# Nanobody mutations against a Paenibacillus DUF3862 protein

The target is a DUF3862 domain-containing protein from Paenibacillus.

Target sequence: MESPSGNTGSAEKVEITKEKYDKINNGMTYKEIIKIVGGKGETITETGEEGSDLHGIGVMYRGKGEVGASATFIFVGDKLQAKSQFGLQ

Starting nanobody, numbered sequentially: QVQLQESGGGLVQPGGSLRLSCSASGSSFDFEAMGWYRQALGKQRELVANIESDGEMTYIDSVKGRFTISRDNAKNMVYLQMNSLKPEDTAVYFCNAIKILSENFARFEFYWGQGTQVTVSS

Predicted complex (target, then binder):
Amino acid sequence: MESPSGNTGSAEKVEITKEKYDKINNGMTYKEIIKIVGGKGETITETGEEGSDLHGIGVMYRGKGEVGASATFIFVGDKLQAKSQFGLQ
Amino acid sequence: QVQLQESGGGLVQPGGSLRLSCSASGSSFDFEAMGWYRQALGKQRELVANIESDGEMTYIDSVKGRFTISRDNAKNMVYLQMNSLKPEDTAVYFCNAIKILSENFARFEFYWGQGTQVTVSS
Repeated sequence: MESPSGNTGSAEKVEITKEKYDKINNGMTYKEIIKIVGGKGETITETGEEGSDLHGIGVMYRGKGEVGASATFIFVGDKLQAKSQFGLQ
Repeated sequence: QVQLQESGGGLVQPGGSLRLSCSASGSSFDFEAMGWYRQALGKQRELVANIESDGEMTYIDSVKGRFTISRDNAKNMVYLQMNSLKPEDTAVYFCNAIKILSENFARFEFYWGQGTQVTVSS
């Protein structure tokens, strides 16, 4: 996917803090997480049929903290099942 | 190739207990997360309990205090102990697992079992 053709803006300015990461719990939808963080993250992987309860996506946010700080969220059926972070403050 | 197999479902009266087991085979037992989902007739499949590779456990509110998830990496097993069962817990219960295939999270796979029926009825 070379041409970003979305509406406007991009996700590169959105950063997640440790405080926001800690508010995100398994079972939340991506929509809910977008509201907490303040924007979309980068979709880094996607499997399965969109809309099915077997659809999986992995989303990454760059974060505040150590060099390379980030968080990753893995959704199954539009619900968060796994999260991990490195270096967030 | 990863295969998940559930067992332990059945018919029980309200207030009873069941222990579901999920056997994983076909690959190393290094899943990022394993969980139990359930699907009642006419409803969407919902997360019930989840356990991550660091041991962190998550439950939906309706089962907190009644259900306990655990994993035994040496036996390649995940369990769901279900106590104080209620009729609304009636559903097909599915085990699932998430395996990350690269260090930068560029690829992941998820796996499902075939499901085991739990029926809570007098």

All structures and binding effects described here are computed rather than measured.

## Around target Q81

Problem: With the starting nanobody as the reference, what does N50K/I98N, in CDR2 and CDR3, do?

Solution: It is predicted to be harmful. Binder N50 hydrogen-bonds to target Q81, including its backbone, while binder I98 packs against target I74 and Q81. The mutant cannot be placed reliably on the target. Either the long, charged lysine or the loss of hydrophobic isoleucine could be responsible.

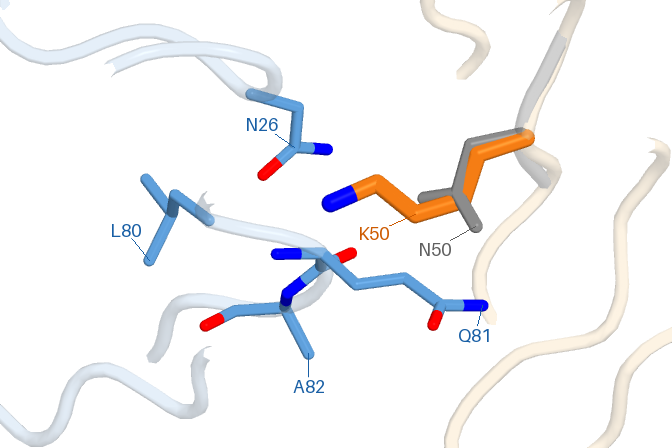
N50K on the earlier design's pose near target N26, L80, Q81 and A82, with the old side chain gray, the new one orange and target residues blue. In every panel, a dashed line is a polar contact in that particular model; the description keeps to bonds found in a majority of the models.

Problem: How does A33T in CDR1 fare?

Solution: Predicted binding is reduced. Binder A33 only grazes target Q81 and A82, yet threonine leaves the binding mode uncertain. There may be little room for a branched side chain.

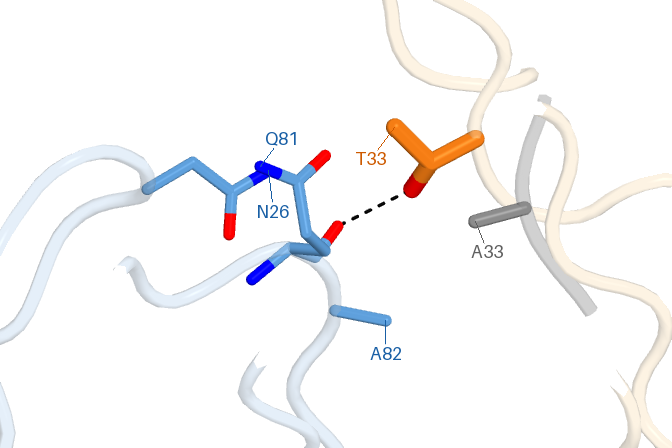
A33T with target N26, Q81 and A82.

Problem: What follows from N96K at the base of CDR3?

Solution: This mutation is predicted to be harmful. Binder N96 hydrogen-bonds to target Q81, whereas the lysine mutant has no dependable placement. Its added length and charge may be hard to accommodate.

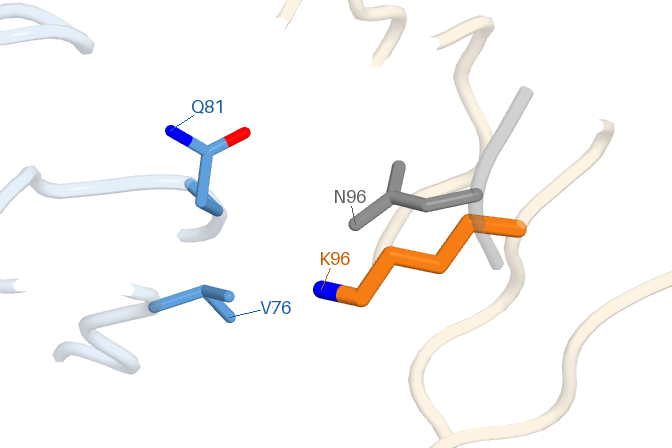
N96K with target V76 and Q81.

## The target's strands and the Q81 patch

Problem: How does F108H in CDR3 compare with the reference?

Solution: It reduces predicted binding. Binder F108 lies against target strand residues T45, G56, I57 and I74, but with histidine the pose becomes unreliable. Glycine leaves a strand surface exposed, and the smaller, more polar ring probably suits this patch less well.

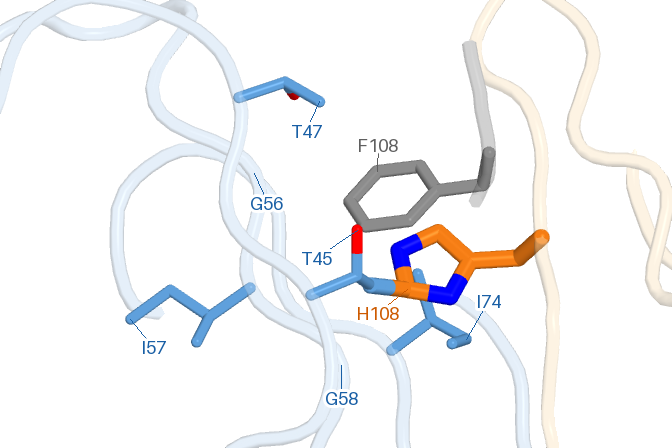
F108H with target T45, T47, G56, I57, G58 and I74.

Problem: What happens with N50P/N96V?

Solution: The pair is predicted to be harmful. Both binder asparagines hydrogen-bond to target Q81, which neither new side chain can do, and no trustworthy pose emerges. Proline may also distort the binder's strand, but the effects cannot be separated.

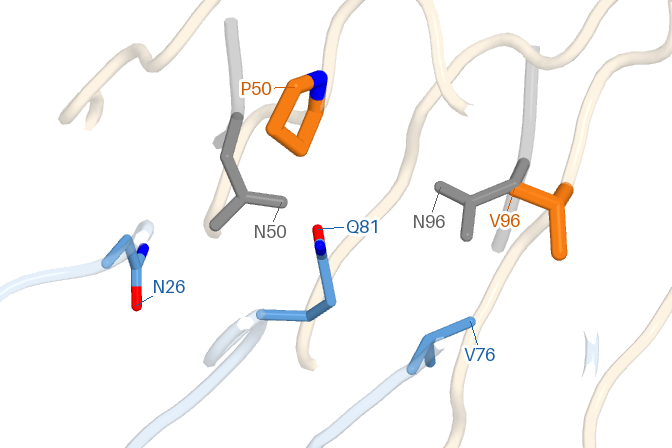
N50P/N96V with target N26, V76 and Q81.

Problem: What does N50I do on its own?

Solution: Predicted binding is essentially unchanged. Binder I50 trades the asparagine's hydrogen bonds to target Q81 for packing against target N26 and Q81. Those bonds therefore seem replaceable, and their loss alone is unlikely to explain the earlier mutants at this position.

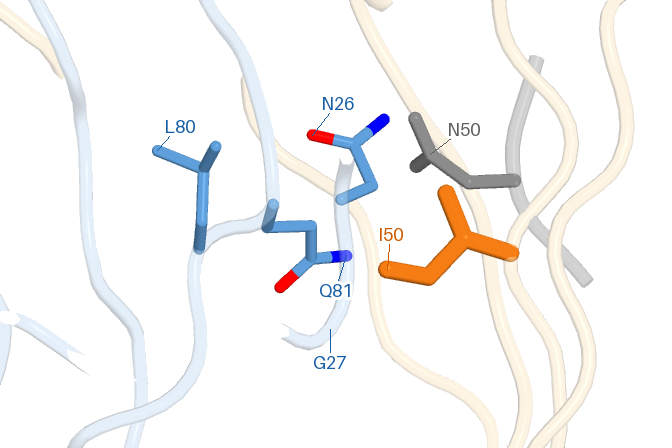
N50I with target N26, G27, L80 and Q81.

Problem: What is the effect of E32D/N96L, in CDR1 and CDR3?

Solution: It is predicted to be harmless, with no clear gain. Binder residue 32 stays peripheral, brushing target S84. Binder L96 makes no lasting contact, so the hydrogen bond to target Q81 disappears, as does one from binder N50. New packing of binder Q44 on target D53 and binder I100 on target S84 may compensate. Lysine's problem at position 96 thus appears to go beyond a missing bond.

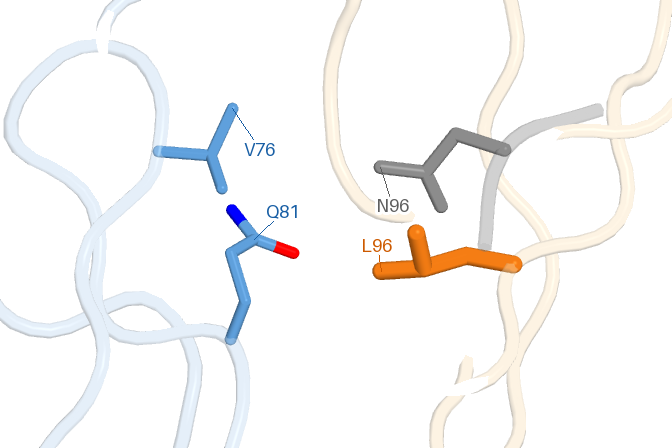
N96L with target V76 and Q81.

Problem: How does A33I in CDR1 fare?

Solution: Predicted binding is reduced. The light contact of binder A33 with target Q81 and A82 gives way to an uncertain pose. Polar threonine and nonpolar isoleucine behave alike, pointing to size or branching as the obstacle.

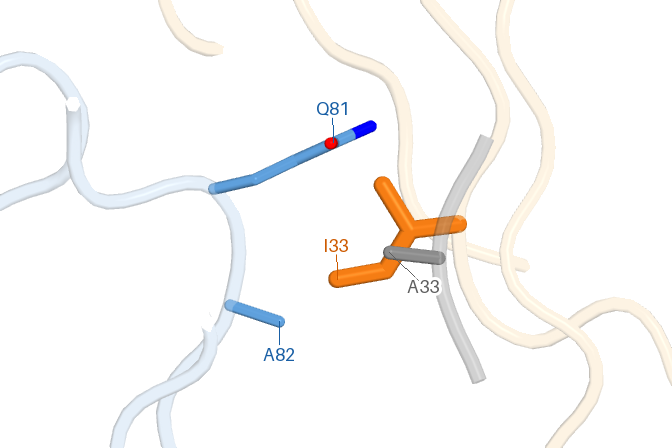
A33I with target Q81 and A82.

## The flank of CDR3

Problem: What does M34L/F108W, in CDR1 and CDR3, do?

Solution: Predicted binding stays about the same, and the starting design remains the reference. Binder residue 34 hardly meets target Q81 in either form. Binder W108 preserves packing on target T45, G56, I57 and I74 and adds a hydrogen bond to T45. A large aromatic ring seems to fit, though the extra bond brings no evident advantage.

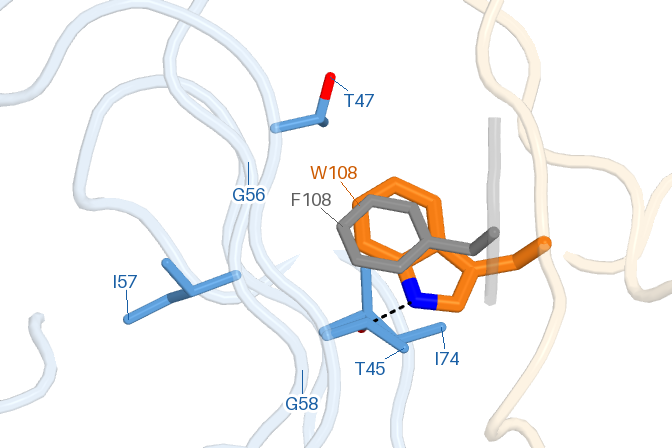
F108W with target T45, T47, G56, I57, G58 and I74.

Problem: What comes of N104D/F110I, both in CDR3?

Solution: Predicted binding is greatly improved, and this mutant becomes the reference. Binder N104 skims target I44, while D104 has no persistent partner. Binder F110 rests on target L54, H55 and G56, whereas I110 meets V76, a natural hydrophobic partner. The smaller side chain may let the loop settle differently, but neither mutation is tested alone.

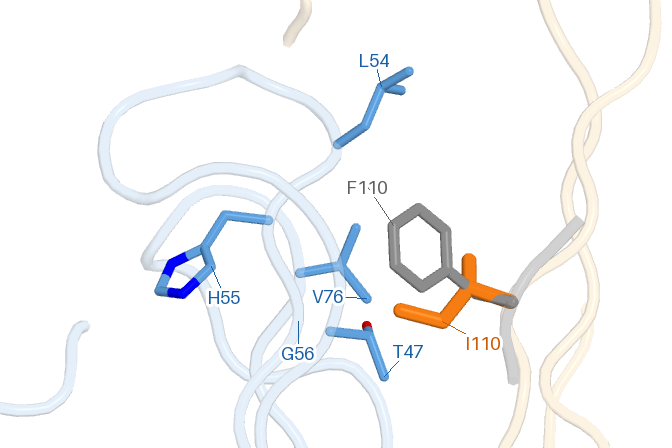
F110I with target T47, L54, H55, G56 and V76.

## The middle of CDR3

Problem: How does F105S affect this reference?

Solution: It is predicted to be very helpful and is carried forward. Binder F105 packs on target T72, while serine only brushes T43, T45, M60 and T72. Elsewhere, binder A33, Y37 and N50 gain packing on target A82, V76 and Q81, respectively, although binder I110 leaves V76. Removing the bulky ring may let the whole nanobody seat better.

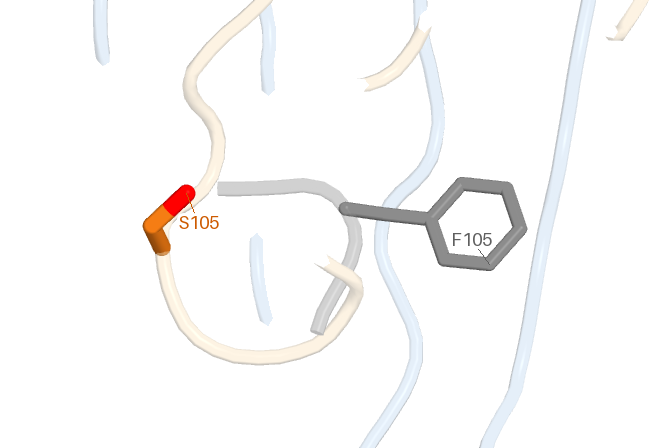
F105S with the old binder laid onto the new pose, where no target residue is close enough to be drawn.

Problem: What happens with E103D/F108L?

Solution: Predicted binding is sharply reduced. In the reference, binder E103 makes backbone hydrogen bonds with target S70 and T72, hydrogen-bonds to S84, and packs along S84, Q85 and F86. The shorter D103 holds none of these, perhaps for lack of reach. Binder L108 retains most of the phenylalanine's packing and adds a backbone bond to target T45, but loses G58. Binder A33 and I98 also leave target A82. The contacts implicate position 103 more, without isolating it.

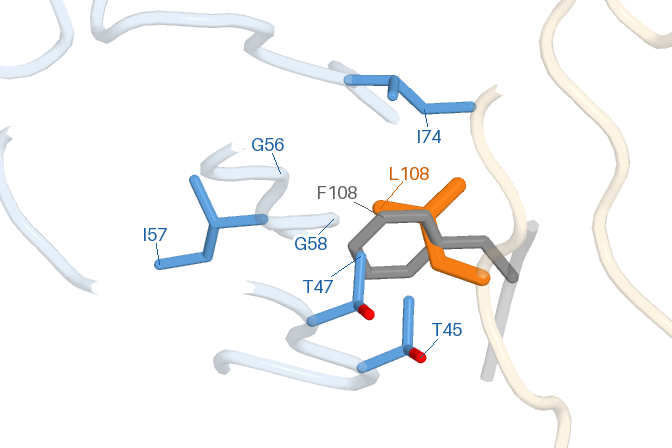
F108L with the old binder laid onto the new pose, beside target T45, T47, G56, I57, G58 and I74.

Problem: How does I98L/A106S compare?

Solution: This pair is predicted to be very harmful. Binder L98 keeps target I74 but loses the isoleucine's contacts with Q81 and A82. Binder A106 nestles against target T43, G58, V59 and M60, with backbone hydrogen bonds to T45 and T72; serine retains only the T45 bond. Both sites may be sensitive to shape, and either mutation could drive the loss.

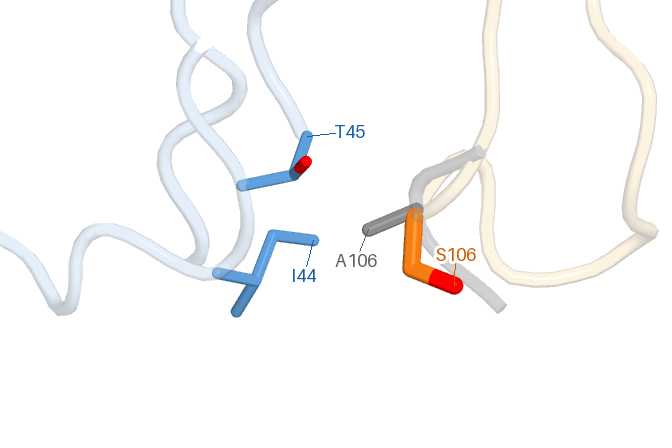
A106S with the old binder laid onto the new pose, beside target I44 and T45.

Problem: What does S105N do?

Solution: It greatly reduces predicted binding. Binder N105 packs on target T72, which serine only grazes, and binder I100 loses target T72, A82 and K83. Both asparagine and phenylalanine press on T72 and fare worse than serine, suggesting that this position is best kept small.

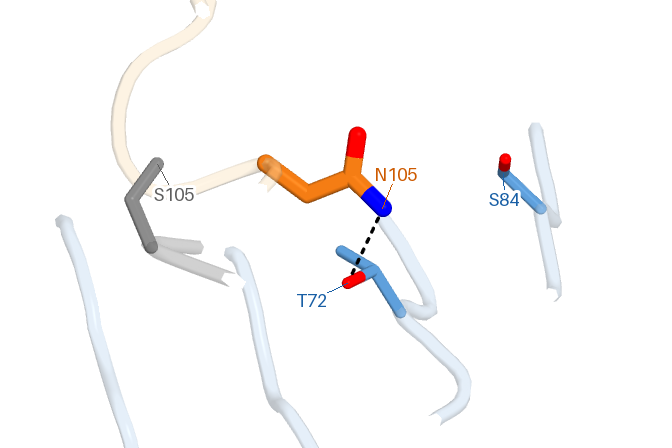
S105N with the old binder laid onto the new pose, beside target T72 and S84.

Problem: What is the outcome of G35N/A106T, in CDR1 and CDR3?

Solution: Predicted binding is much reduced. Binder G35 sits at the fringe of target Q81, and binder A106 fits against the target's strands around G58. With both enlarged, the complex cannot be modelled with confidence. Crowding at either site is plausible.

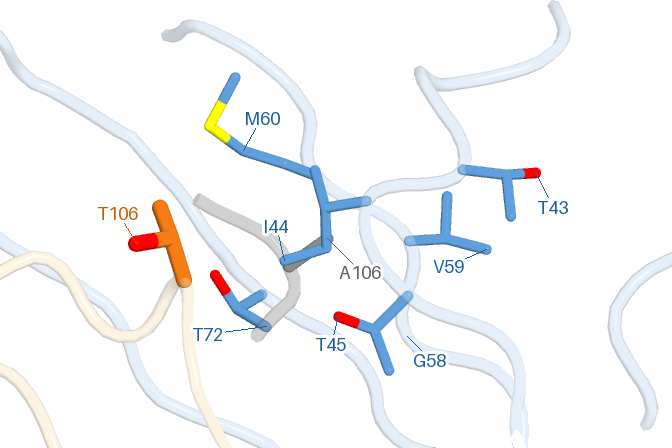
A106T with target T43, I44, T45, G58, V59, M60 and T72.

Problem: How does E103R/D104G fare?

Solution: It is predicted to be helpful and becomes the reference. Binder R103 keeps the hydrogen bond to target S84, the backbone bond to T72, and packing on Q85 and F86. It adds packing on target A71 and T72 but loses the S70 bond. With the charge reversed, length seems more important than sign. Binder G104, like the aspartate, makes only glancing contacts and may ease the loop's turn. Binder I110 regains target V76, while binder I100 loses the same contacts as in S105N, so that loss alone does not decide the outcome. Neither mutation can take sole credit.

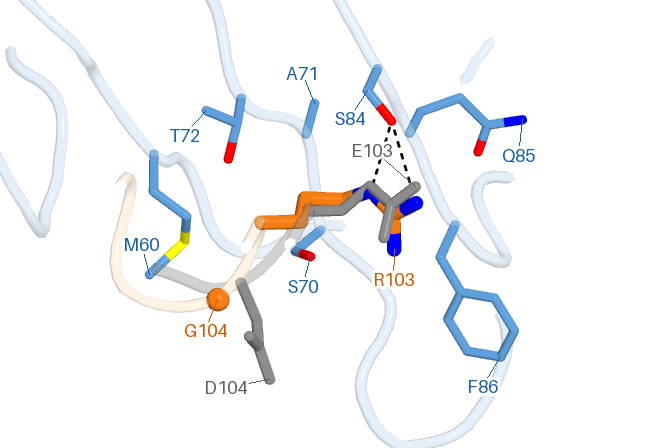
E103R/D104G with target M60, S70, A71, T72, S84, Q85 and F86.

## The whole interface

The best design carries E103R/N104G/F105S/F110I relative to the start. Its predicted binding is greatly improved, and its interface is modelled with confidence.

Final nanobody: QVQLQESGGGLVQPGGSLRLSCSASGSSFDFEAMGWYRQALGKQRELVANIESDGEMTYIDSVKGRFTISRDNAKNMVYLQMNSLKPEDTAVYFCNAIKILSRGSARFEIYWGQGTQVTVSS

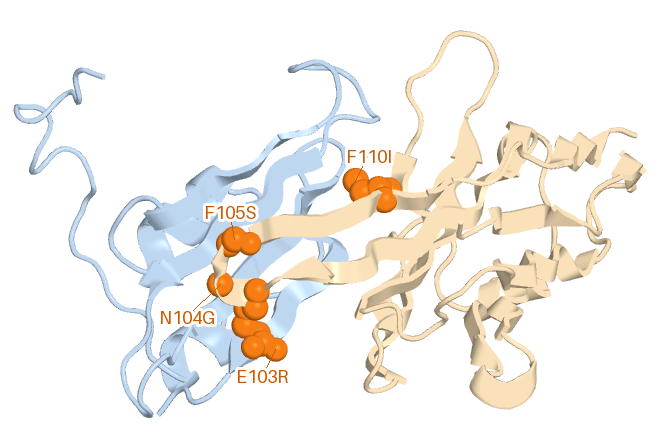
The final complex, with the target pale blue, the binder pale orange and side chains that differ from the start as orange spheres.

The predictions favor a CDR3 that lies closely along the target's strands. That means a long side chain at binder position 103, reaching target S84 to F86, a small serine at 105, and a large aromatic at 108 over target G56 to G58 and I74. Alanine at 106, isoleucine at 98 and 110, and glycine at 104 belong to the favored design, though they are tested only in paired mutations.

Around target Q81, binder Y37, N50 and N96 supply hydrogen bonds, although isoleucine at 50 or leucine at 96 appears tolerable. Binder E52 hydrogen-bonds to target N26, and binder R45 and W112 cover target D53, L54 and V76.

The predictions disfavor branching at binder position 33, lysine at 96, histidine at 108 and larger residues at 105. Less certainly, they discourage lysine or proline at 50, shortening 103, replacing I98, and enlarging 35 or 106.